Researcher: The target is a DUF3572 domain-containing protein from Alphaproteobacteria, and the binder is a 78-residue minibinder.

Target sequence: MIREGKRPVGSGKDAETIGIDALSFLAGNGELLTRFLDLTGLTIEQLRTEATKPAFFVGLLDFILGHEPTLMDFANAAELDPAEVALARERLANRQSAT

Starting binder: SREKVERVIALGEAILKEFEPDMDPRDPDFEEEFERLKRKLLRKVREGDEEGVKRGLREVLAFLLIIRKMFLKKRAQQ

Co-folded model of the target and the binder:
Amino acid sequence: MIREGKRPVGSGKDAETIGIDALSFLAGNGELLTRFLDLTGLTIEQLRTEATKPAFFVGLLDFILGHEPTLMDFANAAELDPAEVALARERLANRQSAT
Amino acid sequence: SREKVERVIALGEAILKEFEPDMDPRDPDFEEEFERLKRKLLRKVREGDEEGVKRGLREVLAFLLIIRKMFLKKRAQQ
């Protein structure tokens, strides 16, 4: 049976808001934060500067998208469909390269 | 939204409380810096400056990431 006539209960959040949610999720999880920083090689000093840049949020969403359990935990915590996370990543990446 | 701001502030208070035993009087005053960032964020909320609220949230969260990483590293070196 196909679900018709009712919009999915979704966030409606824009890509920047999803990025902020991802940052909040990471800040609340020290184990994930450690893994992310180890993978990216970001120093503590670089975090202050990089965390305001679009490229940082693309990398953060890629980190989340690259590990299914992490993606599912984030999507649940932020009340998002996992597909919305992928779309937000694409939108942020496109802003970085838009012509 | 006011709910997101409140959650981020509560997260910050919890993180600073978690690492309070690791703080040294000679460390930068992380409590004072958090209070400064919190006041700035709450001012943007009162002004209805939605873009300012987004910037304030990013600033607070970036600060909290730095704090958490710094003290987790410090504990691992013990």

What is the site like?

Modeller: It is mostly helical, with nonpolar target residues such as I20, L23, L33, I44 and L47 alongside charged D14, D21 and R48. Every structure and binding effect here is computed rather than measured. Each variant is compared with the reference, the best design so far, initially the starting binder.

Researcher: Evaluate K to N at position 4: is the prediction better, worse or equivalent?

Modeller: Worse. K4, in binder helix 1, forms a salt bridge with target D21, despite lying near the positive target K13. The variant has no reliable placement, but losing that charge pair is a plausible cause.

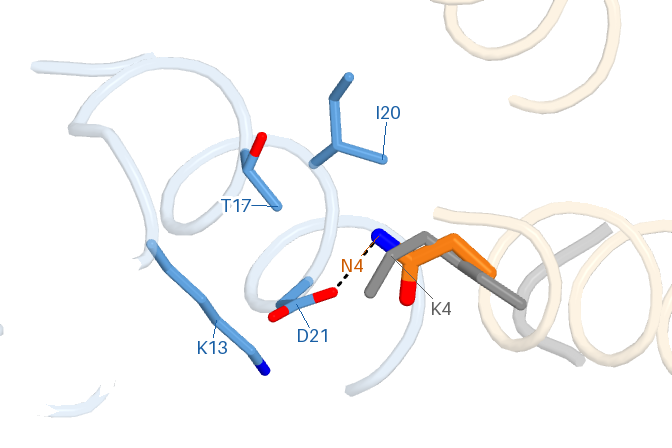
K to N at position 4, with the old side chain gray, the new one orange, and target K13, T17, I20 and D21 blue. These views use one predicted model apiece and draw its polar contacts as dashes; the text goes by what most predictions agree on, which may be fewer bonds.

Researcher: With K to Y at position 54, does the binder become less sticky?

Modeller: Yes, far less sticky in the prediction. K54, in binder helix 3, pairs with target D14 and rests against target I20. How the variant docks is uncertain, though neutral tyrosine cannot replace the salt bridge.

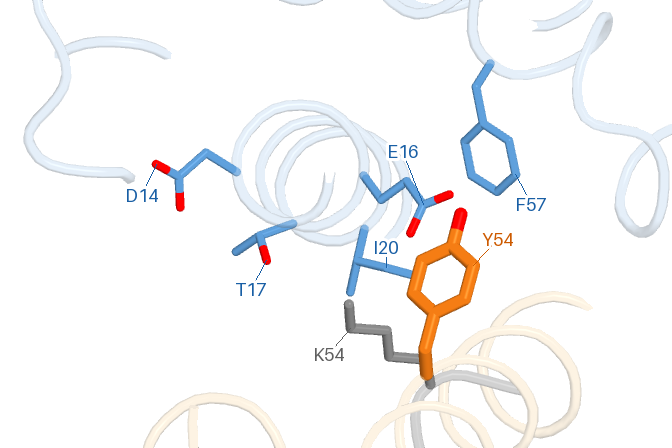
K to Y at position 54, with target D14, E16 and I20.

Researcher: Does R to V at position 58 bind less well than the reference?

Modeller: Yes, it is predicted to bind far less well. Binder R58 reaches from helix 3 to target I20 and F57. Short, branched valine may fit that surface poorly, but there is no dependable complex to confirm this.

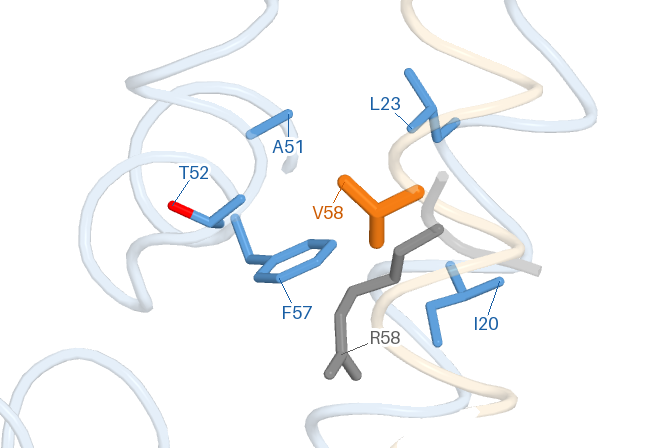
R to V at position 58, with target I20, A51 and F57.

Researcher: Evaluate L to A at position 65: better, worse or equivalent?

Modeller: Far worse, as modelled. Binder L65, on helix 3, lies against target L23, A27, L33 and L47. The variant cannot be placed with confidence, so I can only infer that this reference depends on that nonpolar packing.

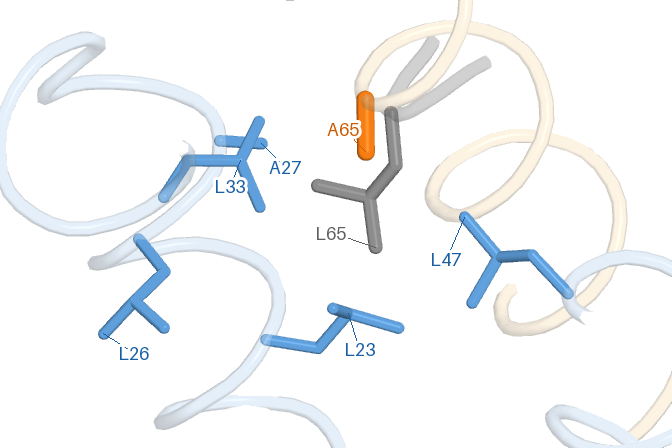
L to A at position 65, with target L23, A27, L33 and L47.

Researcher: With V to I at position 8, is the binder less sticky?

Modeller: Yes, it is expected to be. Both side chains only graze target S24 from helix 1, so the contacts do not explain the loss.

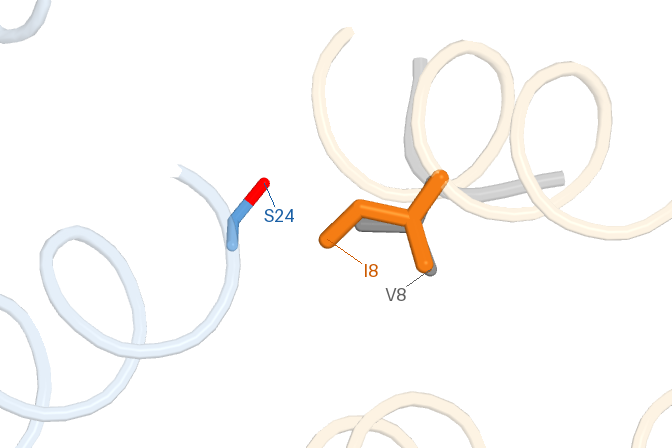
V to I at position 8, with target S24.

Researcher: Does L to Y at position 61 bind less well than the reference?

Modeller: Yes, predicted binding is far weaker. Binder L61, in the middle of helix 3, sits against target L23 and S24. Tyrosine's larger ring may crowd them, although the variant's arrangement is unresolved.

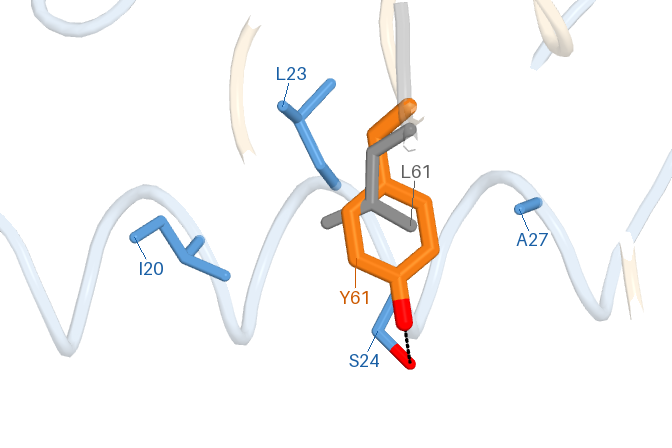
L to Y at position 61, with target L23 and S24.

Researcher: How does I to V at position 66 rate: better, worse or equivalent?

Modeller: It is predicted to be a far better binder and becomes the reference. Like isoleucine, valine meets target L47 and R48 from helix 3. Removing a methyl group may let the helix settle more comfortably, but the unchanged partners do not account for so large a gain.

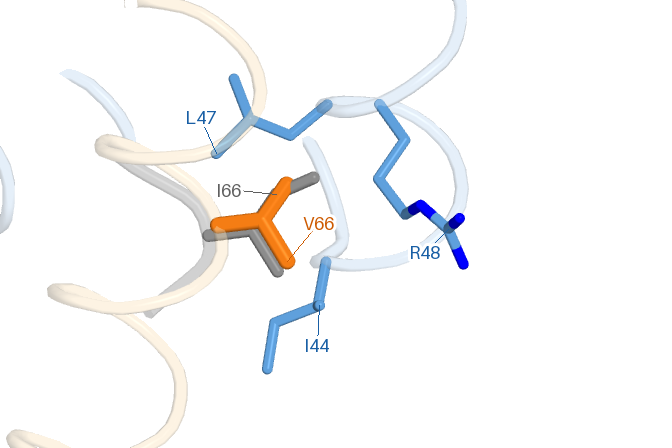
I to V at position 66, with target I44, L47 and R48.

Researcher: With K to A at position 69 added, does the binder become less sticky?

Modeller: No, it is computed to be stickier, and the mutation joins V66 in the reference. Binder K69 leans on target L37 and I44, whereas alanine only brushes those and target L33 and L47. Binder A62 gains contact with target A51, while binder R68 loses target G30. Taking a long, charged side chain off a nonpolar patch probably helps.

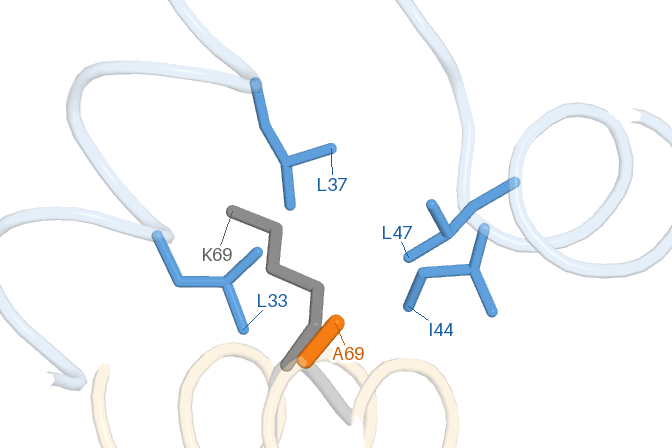
K to A at position 69, with target L33, L37, I44 and L47.

Researcher: Does R to N at position 58 bind less well than this reference?

Modeller: No, about as well in the prediction, so R58 stays. Here arginine forms a salt bridge with target E16 besides touching target I20 and F57. Asparagine keeps the F57 contact, meets target T52 and hydrogen-bonds to the backbone of target A51. That may compensate in a way valine's side chain cannot, though the valine variant has a different reference.

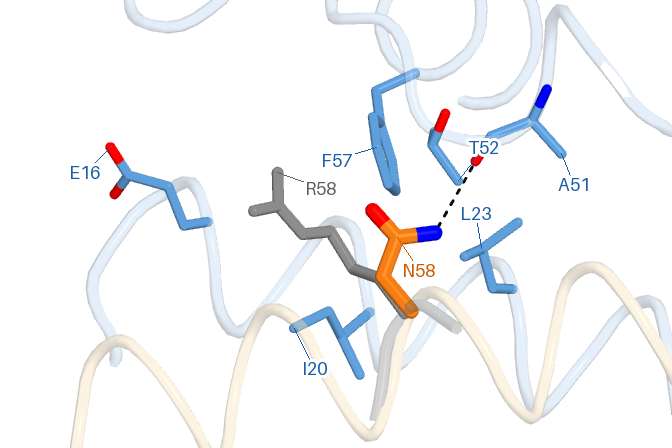
R to N at position 58, with target E16, I20, A51, T52 and F57.

Researcher: Evaluate L to A at position 65 on the current reference: better, worse or equivalent?

Modeller: Better, as predicted here, and it is carried forward. Leucine contacts target L26, A27, L33 and F56, and alanine retains only L33. Target R48 gains a salt bridge with binder E33 and packing from binder F63, though it also nears the positive binder R36. Binder L11 and A62 lose their packing against target A27 and A51, respectively.

The same mutation is far worse in the starting binder. With positions 66 and 69 already smaller, the helix may sit differently and no longer need leucine's bulk.

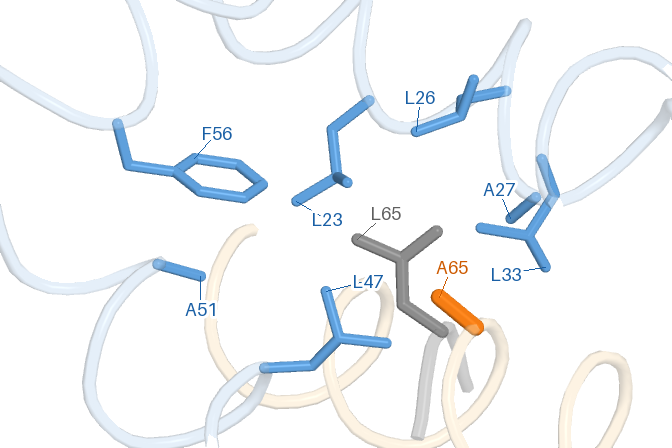
L to A at position 65, with target L26, A27, L33 and F56.

Researcher: With R to E at position 68, is the binder less sticky?

Modeller: No, about equally sticky as modelled, and the reference stands. Both residues lie against target G30 and L33. The hydrogen bond moves from the backbone of target A27 to that of G30, and binder E68 and L11 pack against target A27, while binder A69 loses target L33. The sign of the charge seems to matter little here.

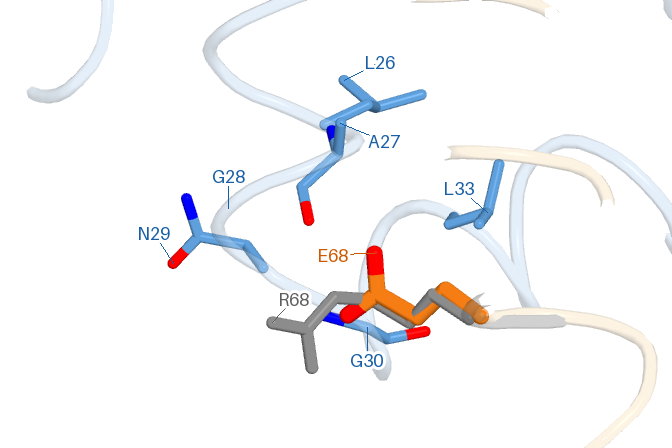
R to E at position 68, with target A27, G30 and L33.

Researcher: Does F to L at position 63 bind less well than the reference?

Modeller: No, predicted binding is about the same, so F63 stays. Either helix 3 side chain rests against target R48, and the variant adds packing there from binder E33. An aromatic ring appears unnecessary.

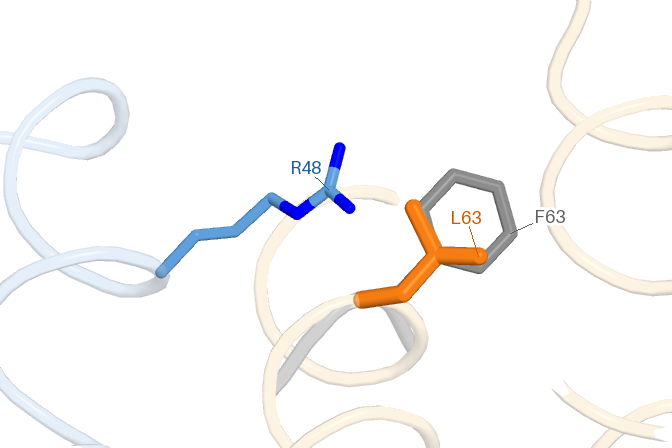
F to L at position 63, with target R48.

Researcher: Evaluate R to K at position 68: better, worse or equivalent?

Modeller: Roughly equivalent in the prediction, and not adopted. Lysine keeps contact with target G30 and L33 but lacks the hydrogen bond to the backbone of target A27, suggesting that bond is dispensable.

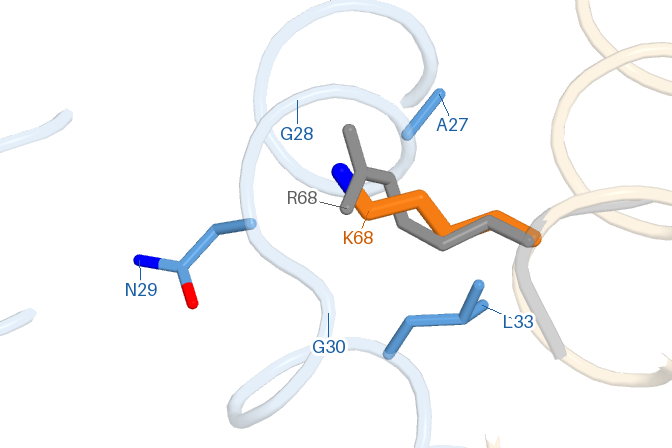
R to K at position 68, with target A27, G30 and L33.

Researcher: With E to Q at position 51, does the binder lose stickiness?

Modeller: No, it is expected to be about as sticky, so E51 remains. That helix 3 glutamate lies near the similarly charged target E16, which glutamine scarcely reaches. Any repulsion relieved is probably small.

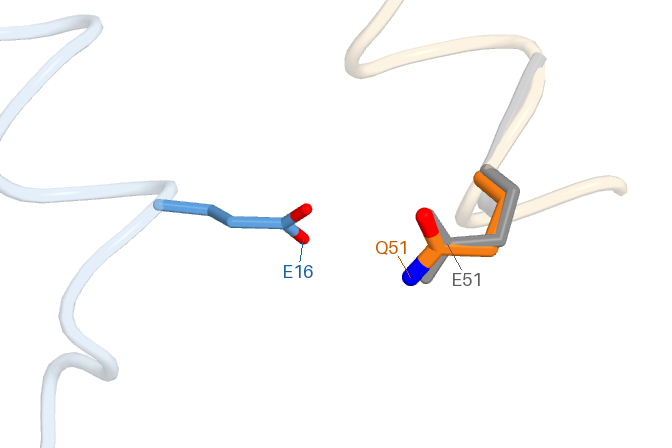
E to Q at position 51, with target E16.

Researcher: Does A to E at position 62 bind less well than the reference?

Modeller: Yes, less well by prediction. Binder A62, on helix 3, lightly touches target L23, L47, R48 and A51. Glutamate presses against target A51 and binder L11 regains target A27, but binder E33, R36 and F63 all disengage from target R48. A charge in this largely nonpolar space may disturb the fit.

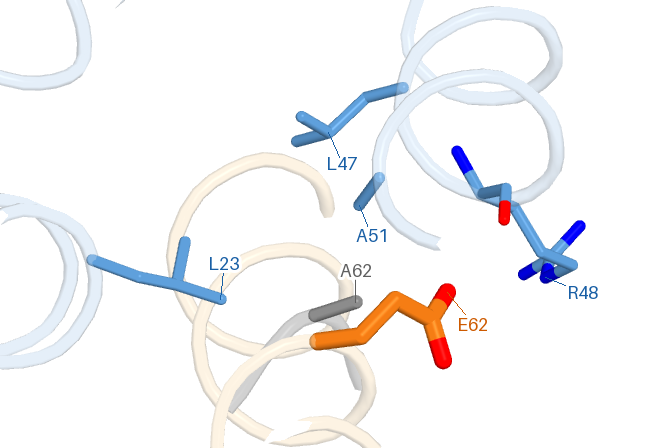
A to E at position 62, with target L23, L47, R48 and A51.

Researcher: And A to V at position 62: better, worse or equivalent?

Modeller: About equivalent, as computed, so A62 stays. Valine also meets target A51, and binder R58 gains hydrogen bonds to the backbone of target A51 and K53. Binder E33 and R36 part from target R48, and binder K54 loses a salt bridge with target E16. Both mutations at 62 break the bridge to target R48, so that alone is unlikely to explain glutamate's penalty.

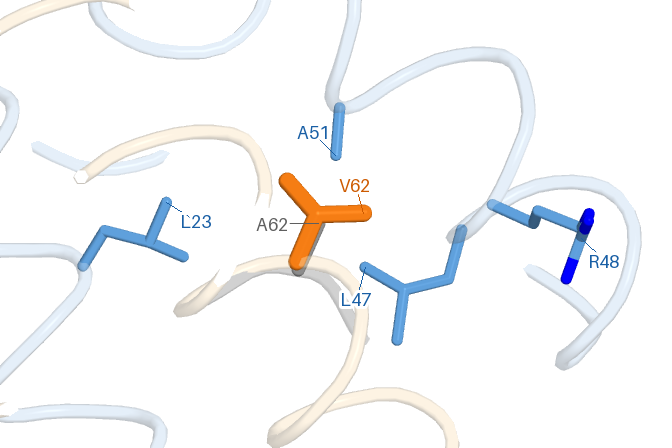
A to V at position 62, with target L23, L47, R48 and A51.

Researcher: Which design is best overall?

Modeller: The one combining I to V at position 66, K to A at position 69 and L to A at position 65. It is predicted to bind far better than the start, with a confidently modelled interface.

Final binder: SREKVERVIALGEAILKEFEPDMDPRDPDFEEEFERLKRKLLRKVREGDEEGVKRGLREVLAFLAVIRAMFLKKRAQQ

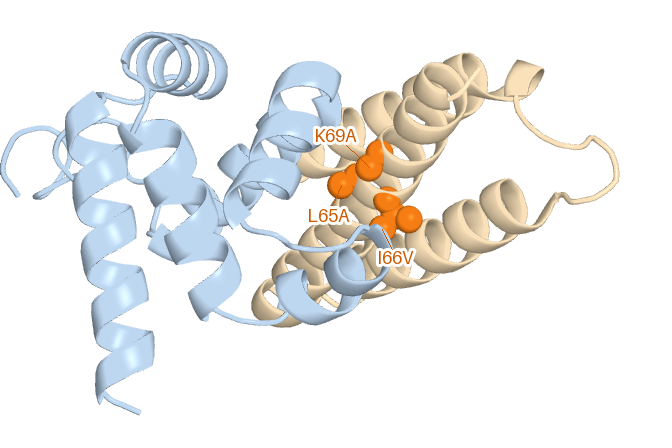
The final complex, with the target pale blue, the binder pale orange and side chains that differ from the start as orange spheres.

Researcher: What does this target want from a binder?

Modeller: The predictions favor an interface carried by binder helix 3, with leucine at 61 against target L23 and S24. They also favor lysines at binder positions 4 and 54, facing target D21 and D14, respectively. Small nonpolar residues at binder 65, 66 and 69 suit the patch around target L33, I44 and L47, although alanine at 65 helps only in the design already trimmed at the other two.

On the binder, position 58 accepts arginine or asparagine, 62 alanine or valine, 63 phenylalanine or leucine, and 68 arginine, lysine or glutamate. The predictions disfavor glutamate at 62 and, in the starting binder, asparagine at 4, isoleucine at 8, valine at 58 and tyrosine at 54 or 61.